Nanobody design against an SHS2 domain-containing protein from Haloferacales

Target sequence (possibly a single domain of the protein): MTGSDLDAAAARRRLLGTHRETVMEVLACGEAVAEGFETTVGGDPATRESRVLRTDLRTVLDRAGLLEALATLLPDLVAAAGGRLRATPVAAPPYVAVTATGPVLRATLTEARLVIRIETYDVVDGAFCWRDPTPEEAVFVRLR

Starting nanobody sequence: EVQLVESGGGLVQAGGSLRLSCVASGIDVEDSFLAWYRQPPGNERDWVATIYKQIELYADSVKGRFTVSRDNAKNTLYLQMNSLEPEDTATYYCWDIFRKIWGQGTLVTVSS

Here is the predicted structure of the unmutated complex.
């Protein structure tokens, strides 16, 4: 161990606690986008159009003000993990990106990178599926 | 104590127009994630349109004909339906996505 005591689990608890409403809003946006999906897999709304999904999800999150909200809360999550950002994050890469499975937050720290995912959609048989995840099921935090 | 009450349904000729209202209480429509669904006779509920903040989304079958909007002062969600077709016949429901609450519905019948 390098002597870094960054705590990904603390950041996850912080996001699921203090910032839970933001996670719920992200998931609600994911559900709304899924209403337009072209098929189902196992009874769940699904799409195979990953580019369209990524674009639609980004547009909806941006217009809901959630990309900015995620950028704003990122320093608090880094602090909860025991780190510190050197610059104010913006609602754009590298800090905030939108993938076809959901938004991703990233913070580059002195000895590590904190990566936070809100996994909005599952990939099943090559399709992106809305499975109505809880905040706990959707949030993943890791150190790299 | 959140309630959504739809009104404005009725009988209309094909090609006609109708505006549905969904009056909300216990929530503010300005900050709510709201949608219209419809249930044709003998069928499942189908999504029609969604409104949240600056976002409006429409099902392909209604795009260009239907418009969702809200009046925050009246705490009311609207669905303007133009160029109605018999296939639009359904009970229309207002839905709060965050709270998972349905209204009671209002029947729209579009005749030949």
């Amino acid at each position: 161990m390098t002597g870094s005591d960054l705590d990904a689990a603390a950041a996850r608890r912080r996001l699921l606690g203090t910032h839970r409403e933001t996670v719920m809003e992200v998931l609600a946006c994911g559900e709304a986008v899924a209403e337009g999906f072209e098929t189902t897999v196992g009874g769940d709304p699904a799409t195979r159009e990953s580019r369209v999904l990524r674009t639609d999800l980004r547009t909806v999150l941006d217009r809901a003000g959630l990309l900015e909200a995620l950028a704003t809360l990122l320093p608090d999550l880094v602090a909860a993990a025991g780190g510190r950002l050197r610059a104010t994050p913006v609602a754009a890469p590298p800090y905030v990106a939108v993938t076809a499975t959901g938004p991703v937050l990233r913070a580059t720290l002195t000895e590590a990178r904190l990566v936070i995912r809100i996994e909005t959609y599952d990939v099943v048989d090559g399709a992106f599926c809305w499975r109505d995840p809880t905040p706990e099921e959707a949030v993943f935090v890791r150190l790299r | 104590e959140v309630q959504l009450v739809e009104s404005g349904g009725g009988l209309v000729q094909a090609g006609g127009s109708l505006r549905l209202s969904c009056v909300a209480s216990g929530i503010d429509v300005e900050d709510s994630f709201l949608a219209w669904y419809r249930q044709p006779p003998g069928n499942e509920r189908d999504w029609v349109a969604t409104i949240y903040k600056q976002i409006e989304l429409y099902a392909d079958s209604v795009k260009g004909r239907f418009t969702v909007s809200r009046d925050n002062a009246k705490n009311t969600l609207y669905l303007q339906m133009n160029s109605l077709e018999p296939e639009d016949t359904a009970t229309y429901y207002c839905w709060d996505i965050f709270r998972k609450i349905w209204g009671q519905g209002t029947l729209v019948t579009v005749s030949s």

The site lay mainly on two helical stretches of the target. One carried acidic E21, E25, E31 and E35 alongside nonpolar M24, A28, C29 and A32. The other supplied V60, R63 and A64, with L66 just beyond. Residues are numbered sequentially along each chain, without an antibody scheme.

At the start, the binder's CDR1 residue F33 lay against the first stretch, while CDR2 reached across both. Framework residues Y37 and W47 met target E35, and CDR3 residues I97 and K100 met target E31. Each trial made replacements in the incumbent, the best design up to that point. All structures and rankings described here were predicted by a model, and none came from an experiment.

1. The first trial combined F33→V, Y52→F, I55→L and F98→V. Binder F33 had rested on target A28, C29 and A32, and Y52 on target C29 and A64. Binder I55 had covered target V60, R63 and A64, while F98 only grazed target E25. The variant ranked far better and became the incumbent. Binder F52 now reached target E25 and L66 as well, V33 kept only A28, L55 kept V60 and R63, and V98 met M24. Elsewhere, binder T50 gained target A32, L57 gained V60, and Q54 made a backbone-to-backbone hydrogen bond with R63, although K53 lost its bond to the A64 backbone. Shedding a hydroxyl and some bulk may have let CDR2 settle differently, but no single replacement could be credited.

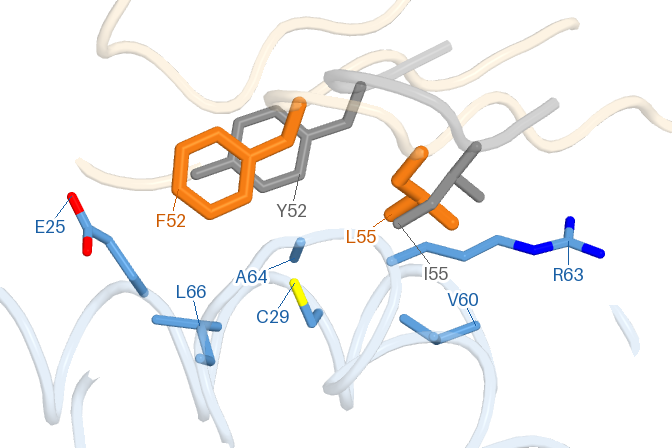
Y52→F and I55→L, with old side chains in gray, new ones in orange, and target E25, C29, V60, R63, A64 and L66 in blue. Only one of the repeated predictions is pictured each time, with dashes for its possible hydrogen bonds; only those that persist from model to model count as bonds in the text.

2. L55→G and L57→I changed two CDR2 leucines, the first lying on target V60 and R63, the second on target A32 and V60. This design ranked far worse, and the incumbent stayed. No reliable placement on the target was predicted. Glycine removes a hydrophobic side chain and loosens the backbone, while isoleucine branches closer to the backbone than leucine, so either could have disturbed the fit around V60.

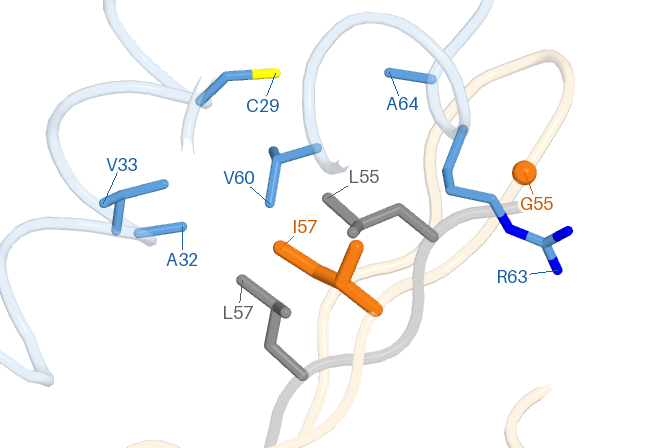
L55→G and L57→I near target A32, V60, R63 and A64.

3. Next came V33→W, Q54→E and L55→M. Binder V33 had touched target A28, Q54 had bonded to the R63 backbone, and L55 had leaned on V60 and R63. The combination ranked far worse. Binder W33 spread over target E25, A28, C29 and A64, M55 kept the leucine's partners, and E54 scarcely reached R63. Binder T50, F52 and K53 lost their contacts with target A32, L66 and A64, respectively. The large indole plausibly gained its contacts by displacing CDR2, though it was not tested alone.

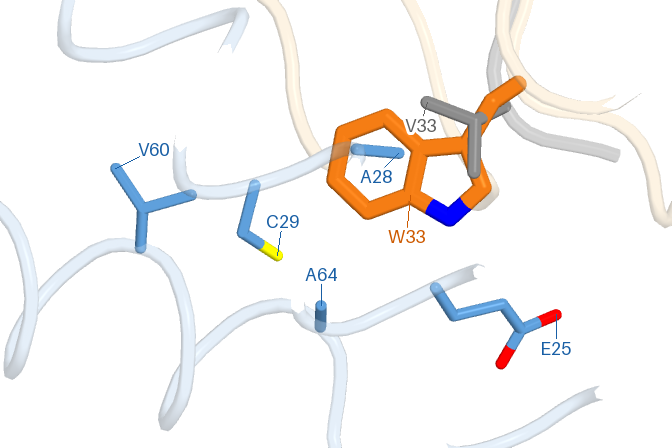
V33→W with target E25, A28, C29, V60 and A64.

4. Q54→E was then tried by itself, at the binder residue whose backbone paired with that of target R63. It ranked better and was carried forward. E54 retained that hydrogen bond and added another involving backbone, again with R63. A negative charge probably suited the neighbourhood of the arginine, although no salt bridge appeared. The result also suggested that the other replacements lay behind the outcome of trial 3.

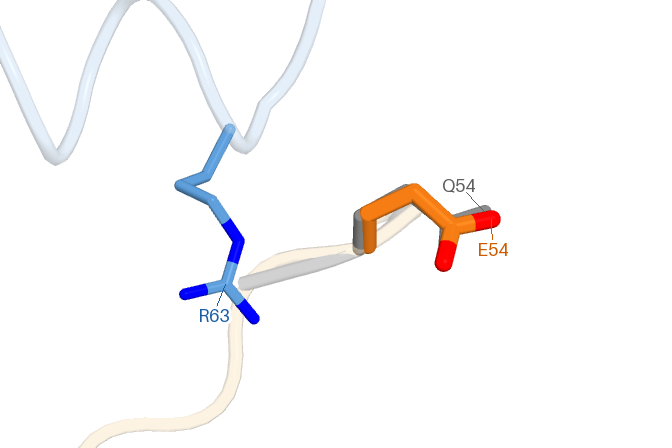
Q54→E beside target R63.

5. F52→L exchanged the binder ring that sat against target E25, A64 and L66 for a smaller aliphatic group. The result ranked far worse than the incumbent. Leucine reached only A64. Binder T50 and L57 both left target A32, and K53 traded its packing on target A64 for a salt bridge with E25. Leucine was apparently unable to span the two helices, and the new charge pair did not make up for the lost packing.

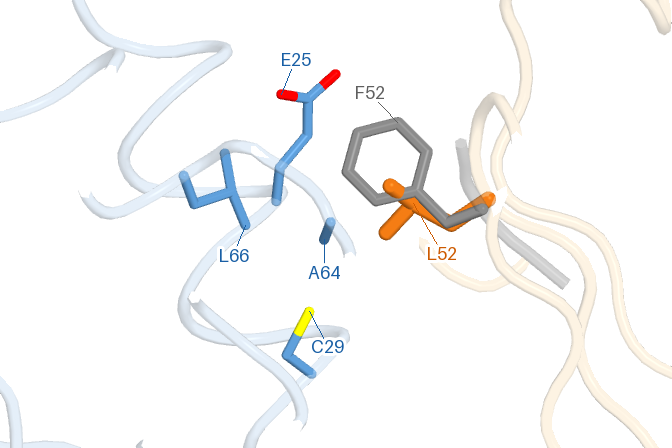
F52→L among target E25, C29, A64 and L66.

6. This trial paired K53→A with E54→Q. Binder K53 had lain against target A64, and E54 had made the hydrogen bonds with target R63. The pair ranked far worse, and the model could not place the binder with confidence. Since the design from trial 1 had held a defined interface with Q54, removal of the long, positive lysine was the likelier main cause.

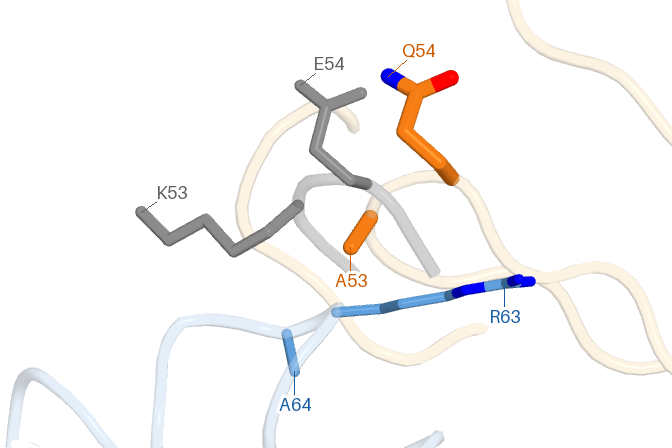
K53→A and E54→Q next to target R63 and A64.

7. F52→Y restored the starting hydroxyl to the binder ring contacting target E25, A64 and L66. With this one added oxygen, the design ranked far worse and had no dependable pose. Burying a polar group near A64 and L66 may have been costly. The starting design had accommodated tyrosine, so the size of that cost probably depended on the surrounding residues.

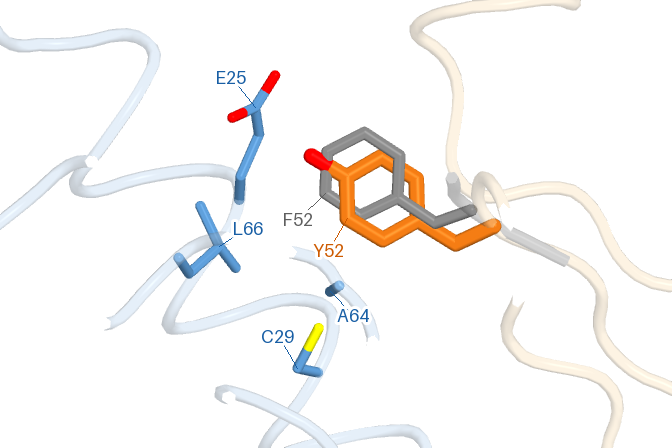
F52→Y with target E25, C29, A64 and L66.

8. Four replacements came together: F52→K, K53→F, L55→Y and I97→R. In the incumbent, F52 touched target E25, A64 and L66, K53 touched A64, L55 touched V60 and R63, and I97 by now lay on A28. The variant ranked far worse, leaving its position on the target uncertain. Putting a charge into the largely nonpolar seat of F52 was one plausible cause among several.

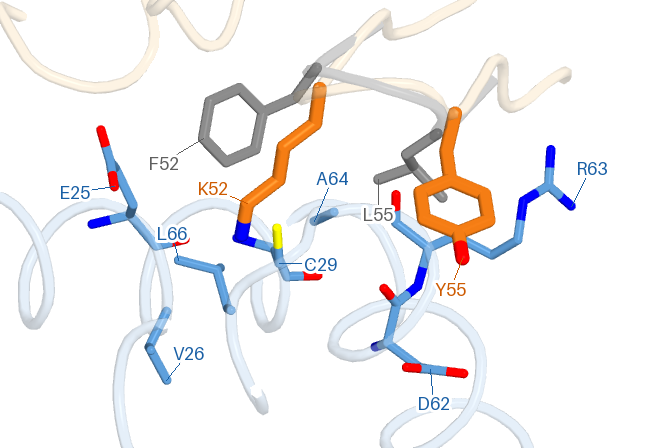
F52→K and L55→Y, laid onto the earlier design's pose, with target E25, C29, R63, A64 and L66.

9. D28→T, K53→R and E56→I were made next. Of these binder residues, only K53 had a steady partner, target A64. The design ranked better and took over as incumbent. R53 stayed against A64, hydrogen-bonded to its backbone and formed a salt bridge with target E25. Arginine's broad guanidinium group can serve two partners at once, which made it a likely contributor. Binder T28 and I56 made no lasting contact, but indirect effects from them could not be excluded.

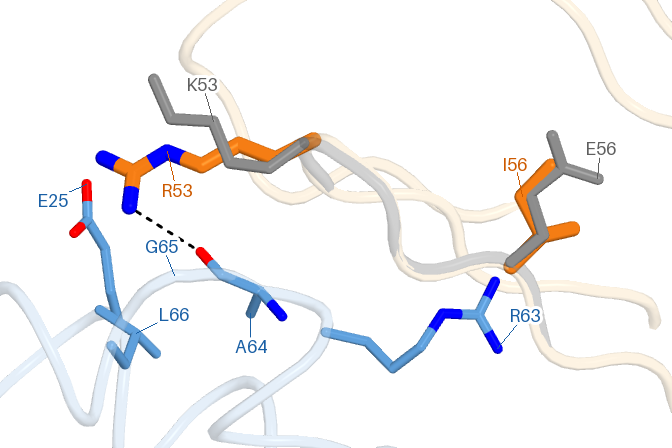
K53→R and E56→I with target E25, R63, A64, G65 and L66.

10. In CDR3, I97→S and V98→L replaced residues resting on target A28 and M24, respectively. Together they ranked better, and both were kept. Binder L98 lay against target M24 and E25, while S97 only brushed target A28 and E31. The longer leucine may have fitted the helix surface more fully, with serine leaving it room, though their effects were not separated.

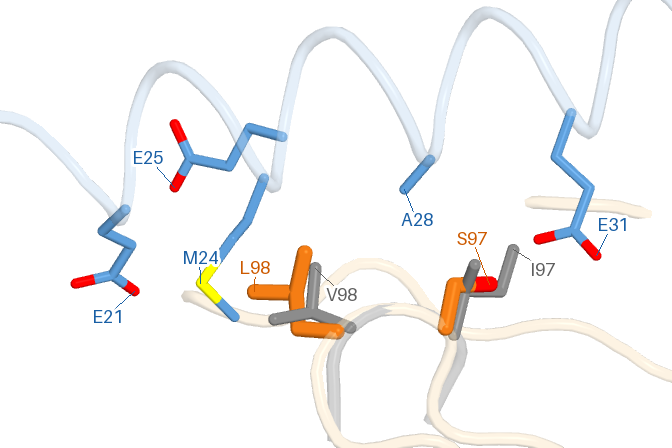
I97→S and V98→L facing target E21, M24, E25, A28 and E31.

11. D31→T, E54→D and L98→F followed. Binder D31 had skimmed target E21 and E25, E54 had a backbone hydrogen bond with R63, and L98 had covered M24 and E25. This set ranked far worse. Binder F98 spread across target E21, M24, E25 and A28, but D54 lost the bond with R63, L55 lost a contact it had regained with A64, and T31 had no steady partner. As in trial 3, wider contact from a large ring came with poorer CDR2 contacts, although the shorter acid at position 54 could equally have been responsible.

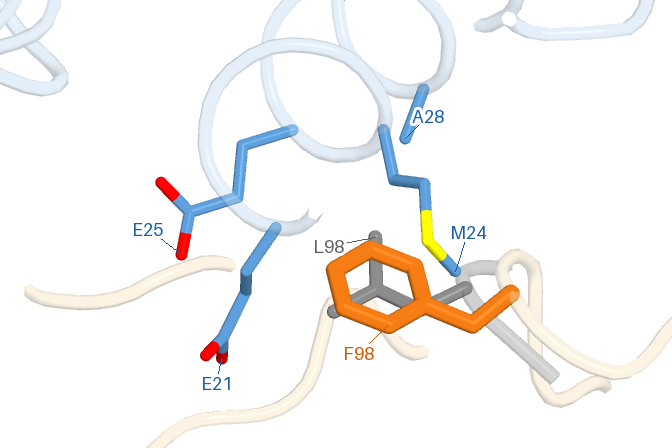
L98→F against target E21, M24, E25 and A28.

12. D31→S and F52→M altered one binder residue at the fringe of target E21 and E25, and another seated on target E25, A64 and L66. Against the incumbent, the variant ranked far worse. S31 grazed target E25, and M52 kept all the ring's partners while adding C29. However, binder E54 lost its bond with target R63, and L57 left target A32. Flexible methionine may have positioned CDR2 less well than a rigid ring, but its own contacts did not explain the drop.

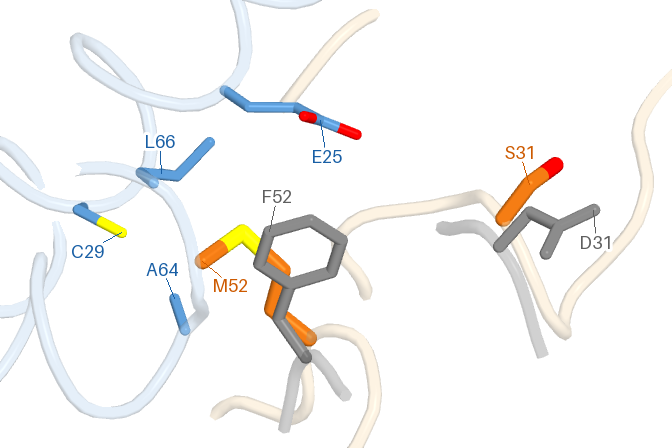
F52→M and D31→S near target E25, C29, A64 and L66.

13. This trial introduced V33→I, R53→P, L55→H and L98→D. Binder V33 had met target A28, R53 had linked E25 to the A64 backbone, L55 had covered V60, R63 and A64, and L98 had lain on M24 and E25. It ranked far worse, with no trustworthy complex to inspect. Proline cannot make arginine's bonds, histidine is more polar than leucine, and aspartate would have faced acidic E25, so several penalties may have added up.

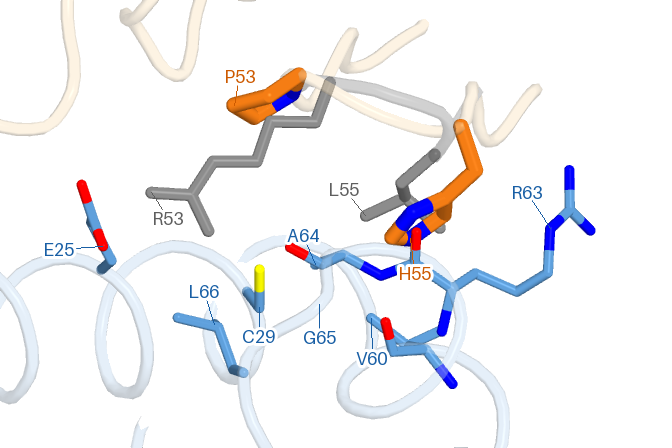
R53→P and L55→H, laid onto the earlier design's pose, with target E25, V60, R63 and A64.

14. L57→Y alone replaced the binder leucine lying across target A32 and V60. The tyrosine variant ranked far worse. It kept V60 but lost A32, suggesting that a long, flat ring with a polar tip fitted between the helices less well than leucine's branched end.

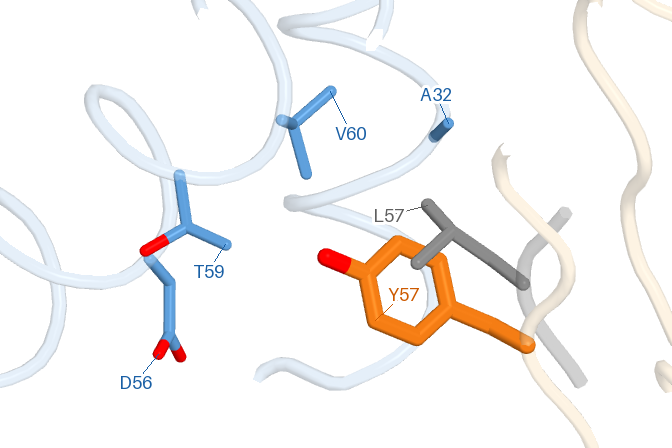
L57→Y with target A32, D56, T59 and V60.

15. V33→F, F52→W, S97→L and L98→F each enlarged a binder side chain. V33 had contacted target A28, and F52 target E25, A64 and L66. S97 had lightly touched target A28 and E31, and L98 had rested on M24 and E25. The enlarged design ranked far worse and could not be positioned reliably. Crowding against the helices was a reasonable explanation, though no one replacement could be blamed.

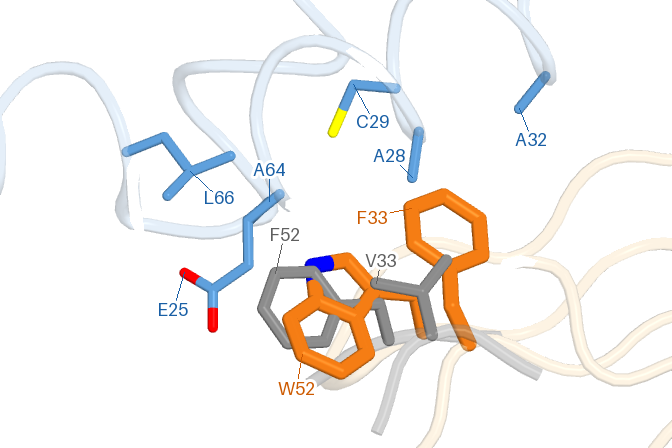
V33→F and F52→W with target E25, A28, C29, A32, A64 and L66.

The best design overall was the incumbent from trial 10, which ranked far better than the start and had a confidently predicted interface. Relative to the start, it carried D28→T, F33→V, Y52→F, K53→R, Q54→E, I55→L, E56→I, I97→S and F98→L.

Final sequence: EVQLVESGGGLVQAGGSLRLSCVASGITVEDSVLAWYRQPPGNERDWVATIFRELILYADSVKGRFTVSRDNAKNTLYLQMNSLEPEDTATYYCWDSLRKIWGQGTLVTVSS

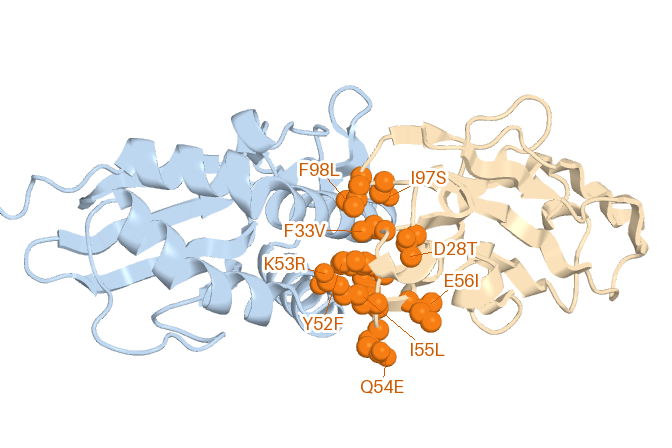
The final complex, with the target in pale blue, the binder in pale orange and side chains that differ from the start as orange spheres.

Against this target, the predictions favored a binder whose CDR2 spanned both helices. They preferred phenylalanine at position 52, against target E25, A64 and L66, and leucines at 55 and 57 over the patch around target V60 and A32. Arginine at 53 linked target E25 to the A64 backbone, and glutamate at 54 suited target R63. Outside CDR2, the favored design had small residues at 33 and 97 near target A28, and leucine at 98 on target M24. Binder Y37 and W47 remained on target E35, and K100 ended in a salt bridge with target D132, but these positions were never varied.

The clearest things to avoid, each tested alone, were leucine or tyrosine at 52 and tyrosine at 57. The predictions also disfavored combinations that put large rings at 33 or 98, removed the positive side chain at 53, or replaced leucine at 55. Extra contacts at one position did not improve the ranking when CDR2 lost its fit around target A32, R63 and A64.